Nanobody design against TusB

The target was the sulfurtransferase complex subunit TusB from an uncultured Pseudoteredinibacter sp.

Target sequence: MSSLHTINTQQTEAMQHCSTCCTSKDAILFFADGVLHTLIQKEMAALKQKGIALYVLSDDLIARGLPTDSSLVQAINYDRWVDLTASYKNSVNWS

Starting nanobody (numbered sequentially, not by an antibody scheme): DVQLVESGGGLVQPGGSLRLSCAASESTLSRRTVAWYRQGPGEQRELVAVIDIRGTTLYADSVKGRFTISRDNAKNMVYLLMSNLRPEDTAVYYCNRLGRSPWGQGTQVTVSS

The two are predicted to dock like this:
Amino acid sequence: MSSLHTINTQQTEAMQHCSTCCTSKDAILFFADGVLHTLIQKEMAALKQKGIALYVLSDDLIARGLPTDSSLVQAINYDRWVDLTASYKNSVNWS
Amino acid sequence: DVQLVESGGGLVQPGGSLRLSCAASESTLSRRTVAWYRQGPGEQRELVAVIDIRGTTLYADSVKGRFTISRDNAKNMVYLLMSNLRPEDTAVYYCNRLGRSPWGQGTQVTVSS
């Protein structure tokens, strides 16, 4: 079964613990301060190579002056977040 | 696009400290996310630290706890304080607005016993 993981902190421990629990059927959504993790391209590429779908909240990127056009992590809005949550069996937040 | 100017590099012994500086000729640096990158011999440029427009910071695992990125908006400056330096920190250091061209000349940091 598949999980939507959400990360709202820049703390590396949250990212490390999340990545340990993810399977190739899972996705990660970065929001709030968690969006900063998407700047580490080699970490994002490694997750994508494992088959993990990667999303980031566009509003939180814009609020921090960050680009929204990454080829590795898909920027989404709140409406898409609602749809995404509905398409996974459960959600796990890492803070 | 504005090229940023790096300074403050040098030769230092292991365990030593340096403070790198990042300057722009325009006042827009205070309204931009800024990152420090480094490139060691024969390596690709890698992100070291970032400070966003809100002041939130993130560090690469290899430097966490030893490096501190900071911003002085009054001086239009961003700094990288490097402590407990190791030989593997030897690299040319660049500051940049998230990988945008043009890149500066960088500042060489050499950690050698």

All structures and effects on binding described here were predicted by computer, and none was measured.

Trial 1 introduced L58Y in CDR2 and L98Q in CDR3 of the starting design, which served as the first reference. Together they were predicted to weaken binding greatly. The nanobody's L58 had rested against L36, H37 and I40 on the target, and its L98 against the target's L39 and L66. The variant could not be placed reliably, so its new contacts were unknown. Both leucines had faced largely nonpolar surface, where a bulky tyrosine might crowd its neighbours and a glutamine would bury a polar amide. Either mutation could have been responsible, and neither was kept.

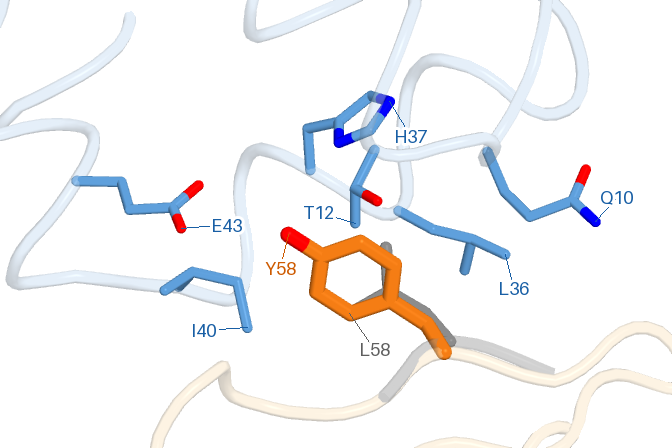
The nanobody's L58Y is shown with the old side chain in gray, the new one in orange and target residues, including L36, H37 and I40, in blue. Here and below, any dashes link polar atoms that lie close in one sampled model; the text counts only contacts that most of the models share.

Trial 2 paired D52G with I53L, both in CDR2, and the result was a large predicted weakening of binding. In the reference, both residues touched the target's R64, and D52 formed a salt bridge with it. No dependable model of the new complex emerged. Glycine removes the negative charge and makes a loop more flexible, while leucine moves the branch of isoleucine one carbon outward. Losing the salt bridge was a plausible cause, although the two effects could not be separated. The reference stayed as it was.

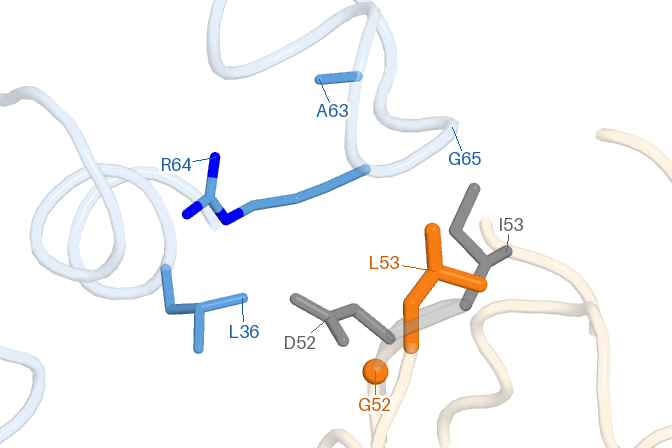
D52G and I53L on the nanobody are shown beside the target's L36, A63, R64 and G65.

Trial 3 tested L58G alone, which was predicted to weaken binding. Glycine has no side chain with which to cover the target's L36, H37 and I40, as the leucine had done, and the variant's position on the target became uncertain. This single mutation suggested that nonpolar bulk at nanobody position 58 helped to hold the complex together, although added backbone flexibility could also have mattered. The leucine was retained.

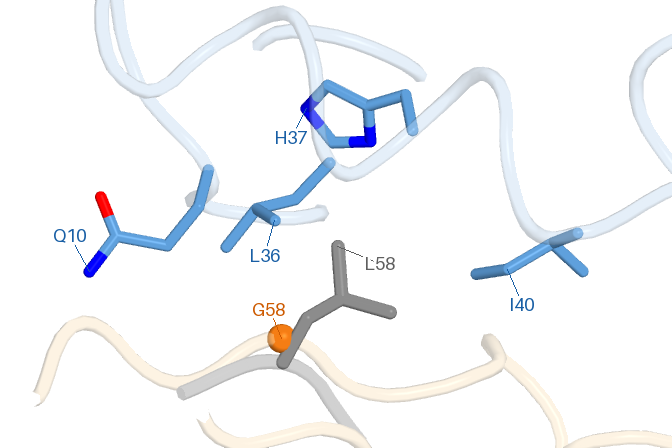
The nanobody's L58G is shown with the target's Q10, L36, H37 and I40.

In trial 4, V50M and L58W were combined in CDR2, and predicted binding weakened sharply. The nanobody's V50 had touched the target's L39, next to the patch covered by L58. Both replacements were hydrophobic but larger, and the variant had no reliable bound arrangement. The likely reading was that a closely fitted surface could not accept the extra volume, though which mutation mattered more was unresolved. Both were discarded.

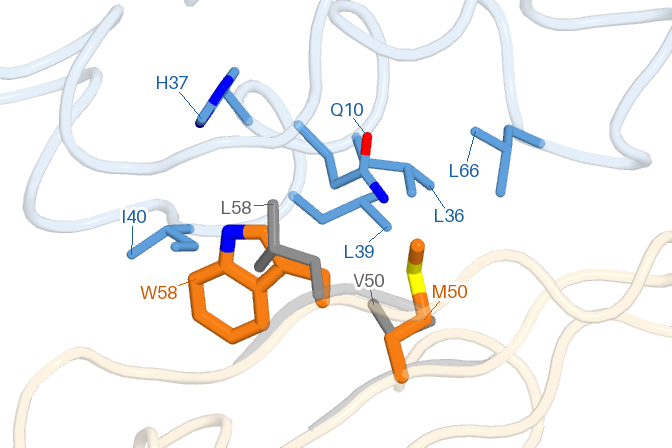
V50M and L58W are shown with the variant laid onto the reference pose, near the target's L36, H37, L39 and I40.

Trial 5 made the CDR1 mutation T33A, which was predicted to strengthen binding. The threonine had formed a hydrogen bond to the backbone of the target's R64 and leaned against its L66. Alanine only grazed the target's R64, G65 and L66. However, the nanobody's I53 gained a contact with the target's A63 and a hydrogen bond between its own backbone and that of R64. The smaller side chain may have let CDR2 settle closer to this part of the target, more than repaying the bond that was lost. The T33A variant became the reference.

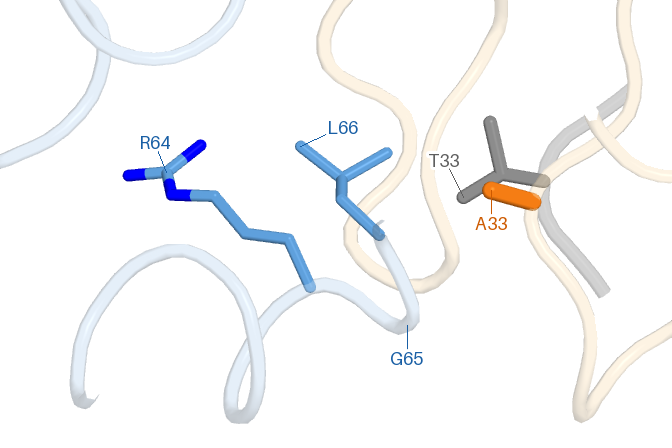
T33A on the nanobody is shown next to the target's R64, G65 and L66.

Trial 6 changed the neighbouring CDR1 residue with R32L, and predicted binding strengthened. Neither the arginine nor the leucine made lasting contact with the target. Elsewhere, the nanobody's V50 picked up the target's L36, while its L98 lost touch with the target's L39. Replacing a long, charged side chain may have adjusted the loop or the way the nanobody sat, but the contacts did not clearly account for the gain. R32L joined T33A in the reference.

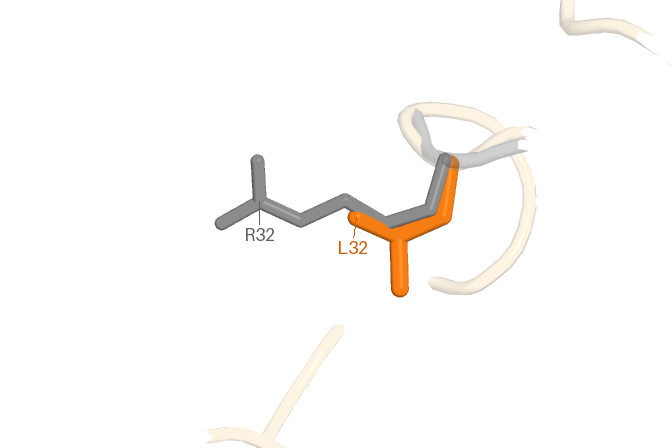
The nanobody's R32L is shown with no target residue near enough to be drawn.

Trial 7 tried V50L in CDR2. It was predicted to weaken binding, even though the leucine met the same target residues as the valine, L36 and L39. The identity of the partners therefore did not explain the result. Leucine is larger and lacks the branch close to the backbone that suits valine to a β-strand, so it may have fitted less comfortably without reaching any new partner. The reference kept V50.

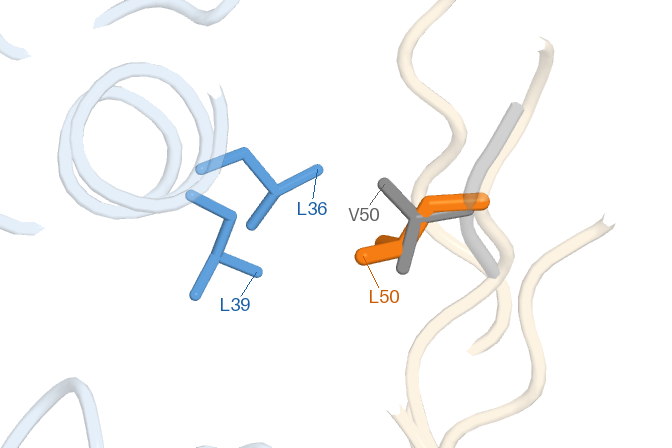
V50L on the nanobody is shown against the target's L36 and L39.

Trial 8 placed two tyrosines in CDR2 through D52Y and I53Y, and binding was predicted to weaken severely. Beforehand, the nanobody's D52 had been salt-bridged to the target's R64, while I53 lay along the target's A63, R64 and G65 and shared a backbone hydrogen bond with R64. The variant's binding mode could not be established. The pair removed the complementary charge and put large rings where the two backbones came close, and either could have been disruptive. As in trial 2, positions 52 and 53 had changed together, so their roles remained entangled. Neither tyrosine was carried forward.

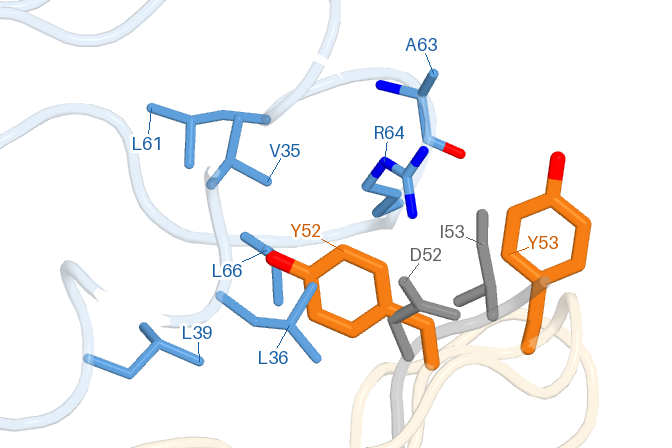
D52Y and I53Y are shown with the variant laid onto the reference pose, among target residues including L36, A63, R64 and L66.

Trial 9 made the CDR3 mutation L98V and was predicted to strengthen binding. In the reference, the leucine touched the target's L66 and P67. Valine kept both and also restored the contact with the target's L39 that had disappeared in trial 6. That a shorter side chain reached more of the target suggested a better fit, with the compact valine allowing the nonpolar surfaces to come together. It also preserved the hydrophobic character that the glutamine of trial 1 had lacked. L98V was added to the reference.

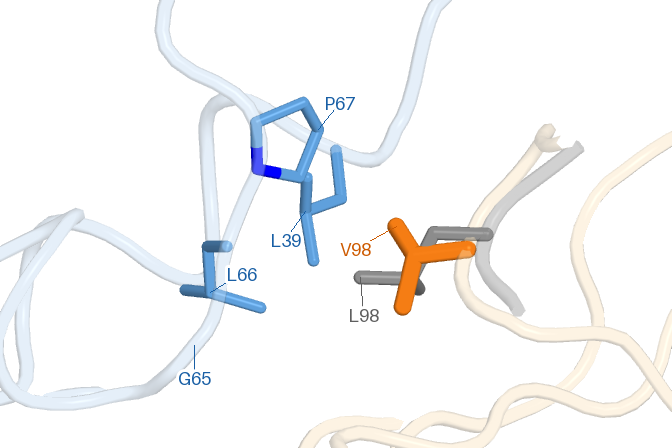
The nanobody's L98V is shown with the target's L39, G65, L66 and P67.

With V50F, the CDR2 mutation of trial 10, predicted binding weakened greatly. The valine had been touching the target's L39, whereas the phenylalanine variant could not be positioned with any certainty. Methionine, leucine and phenylalanine had now all fared worse at nanobody position 50, the methionine as part of a pair. All are hydrophobic and larger than valine, which pointed to limited room at this site, with a rigid ring especially hard to accommodate. The reference was unchanged.

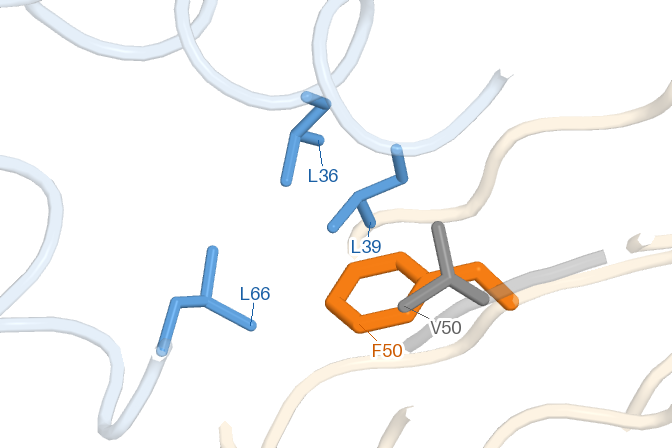
V50F on the nanobody is shown beside the target's L36, L39 and L66.

Trial 11 combined I53Q and L58V in CDR2, a pair predicted to weaken binding by a wide margin. The glutamine formed a hydrogen bond to the backbone of the target's A63 and still touched R64, but it lost the isoleucine's backbone bond to R64 and its close fit against A63 and G65. The valine kept the target's L36 and I40 but fell short of Q10 and H37, which the leucine had reached.

The charged residues of CDR2 shifted as well. The nanobody's D52 lost its close packing with the target's R64 and came near the target's D33, which is also negative, while the nanobody's R54 formed a salt bridge with D33. The new polar bonds apparently did not make up for the lost fit and the possible repulsion. The loss could not be assigned to either mutation, and both were dropped.

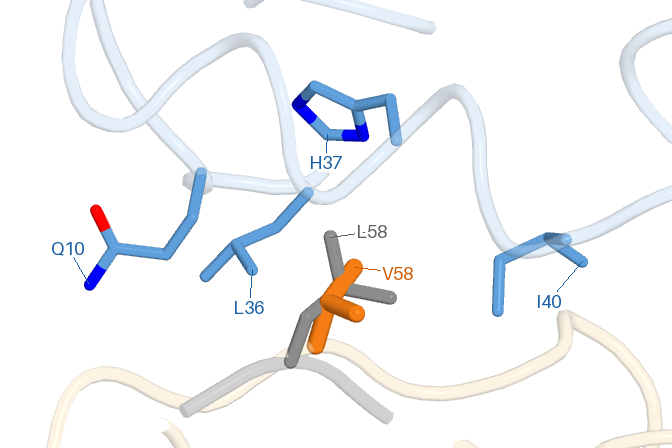
The nanobody's L58V is shown with the target's Q10, L36, H37 and I40.

Trial 12 introduced T28V in CDR1 and left predicted binding essentially unchanged. Neither residue engaged the target consistently. Exchanging a hydroxyl for a methyl group preserves the shape of the side chain, and away from the interface the change in polarity presumably mattered little. The mutation was not adopted.

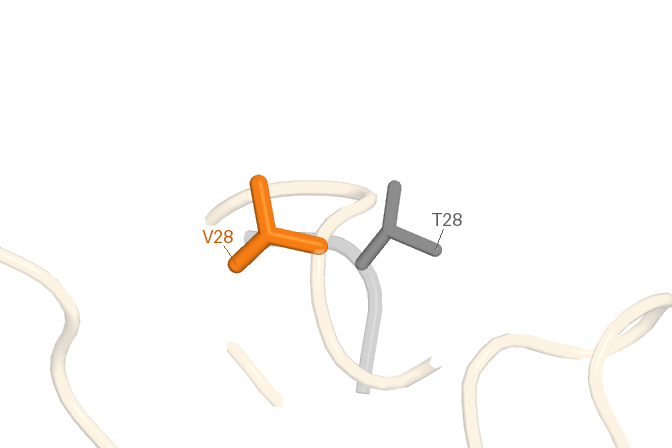
T28V on the nanobody is shown without target residues, as none lay close enough.

Trial 13 tested L29I, also in CDR1, with no appreciable effect on predicted binding. Both the leucine and the isoleucine stayed clear of the target, so a neutral result was consistent with swapping side chains of equal size and similar chemistry. The reference remained that of trial 9.

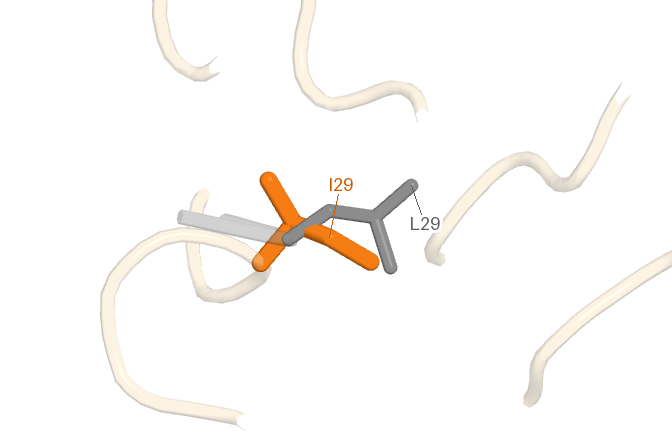
The nanobody's L29I is shown with no target residue within drawing range.

In trial 14, G99N and S101T were made together in CDR3, and binding was predicted to stay about the same. Neither original residue had a persistent partner on the target. The new asparagine just brushed the target's Q41, while the threonine remained out of contact. So marginal an encounter probably offered little, and neither mutation was kept.

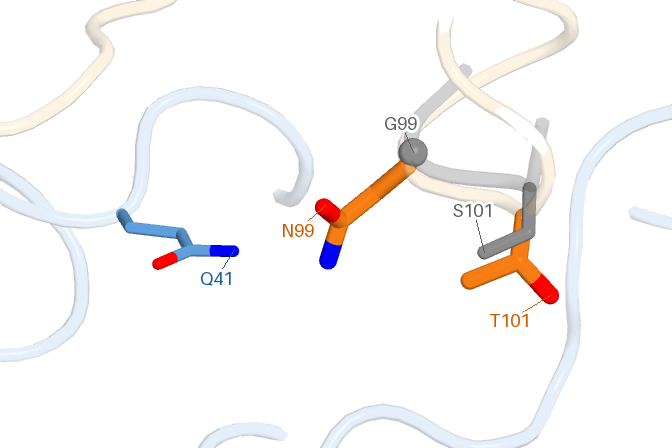
G99N and S101T on the nanobody are shown with the target's Q41.

Trial 15 paired L29I in CDR1 with G55D in CDR2, and the combination was predicted to strengthen binding. Neither position held a contact with the target before or after, so direct interactions did not explain the gain. Because L29I alone had been neutral on the same reference, G55D was the likelier source, although it was never tested by itself. Aspartate is common in turns and might have steadied CDR2, or it might have offset the positive charges of the nanobody's R54 and the target's R64, which lay near each other. Both mutations entered the reference.

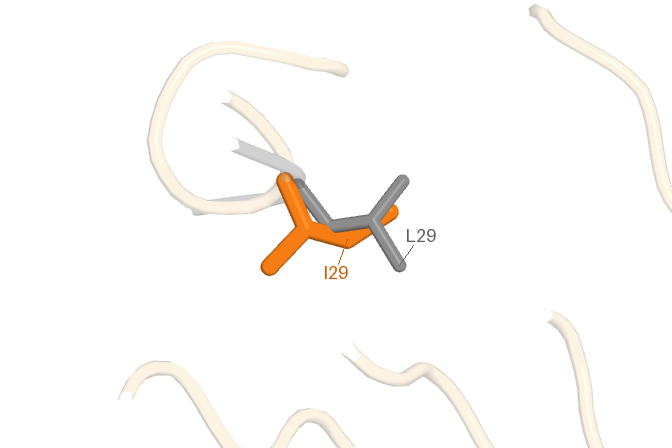
L29I on the nanobody is shown with no target residue close enough to appear.

Trial 16 made the CDR2 mutation T56D, which was predicted to weaken binding. The threonine had nestled against the target's D33 and L36. Aspartate gave up that packing and put a negative charge beside the target's D33, so repulsion and lost surface contact were both likely contributors. The nanobody's L58 also lost the target's Q10, and a new contact between the nanobody's R54 and the target's R64 evidently did not compensate. The reference kept T56.

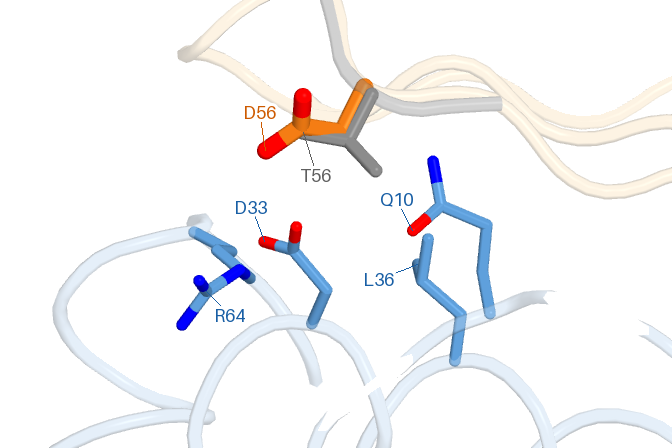
The nanobody's T56D is shown with the target's Q10, D33, L36 and R64.

The best design overall was that of trial 15, carrying L29I, R32L, T33A, G55D and L98V. It was predicted to bind far more strongly than the starting nanobody, and its interface was modelled with confidence.

Final sequence: DVQLVESGGGLVQPGGSLRLSCAASESTISRLAVAWYRQGPGEQRELVAVIDIRDTTLYADSVKGRFTISRDNAKNMVYLLMSNLRPEDTAVYYCNRVGRSPWGQGTQVTVSS

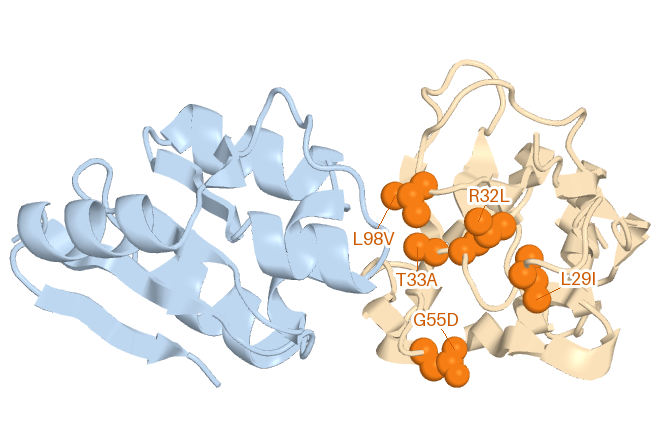
The whole final complex is shown with the target in pale blue, the nanobody in pale orange and the side chains that differ from the start as orange spheres.

Taken together, the predictions favored closely fitted aliphatic side chains over the target's nonpolar surface. On the nanobody, these were V50 against the target's L36 and L39, L58 against its Q10, L36, H37 and I40, and V98 against its L39, L66 and P67. Around the target's R64, they favored the nanobody's D52 as a salt-bridge partner, I53 lying along the target's A63 to G65 with a backbone hydrogen bond, and a small alanine at position 33, although D52 and I53 were only ever changed alongside another mutation. Beside the target's D33, the neutral T56 was preferred. The framework also took part, with the nanobody's L47 touching the target's L39 and its K64 bonding to the target's T12 and E13, but neither position was varied.

Away from direct contact, the predictions favored leucine at nanobody position 32 and probably aspartate at 55, for reasons that remained unclear. They disfavored enlarging position 50, removing the side chain at 58 and placing a negative charge at 56, and every variant with an aromatic ring at 50, 52, 53 or 58 did much worse. On this target, the modelled interface rewarded compact shape and compatible charge more than added bulk.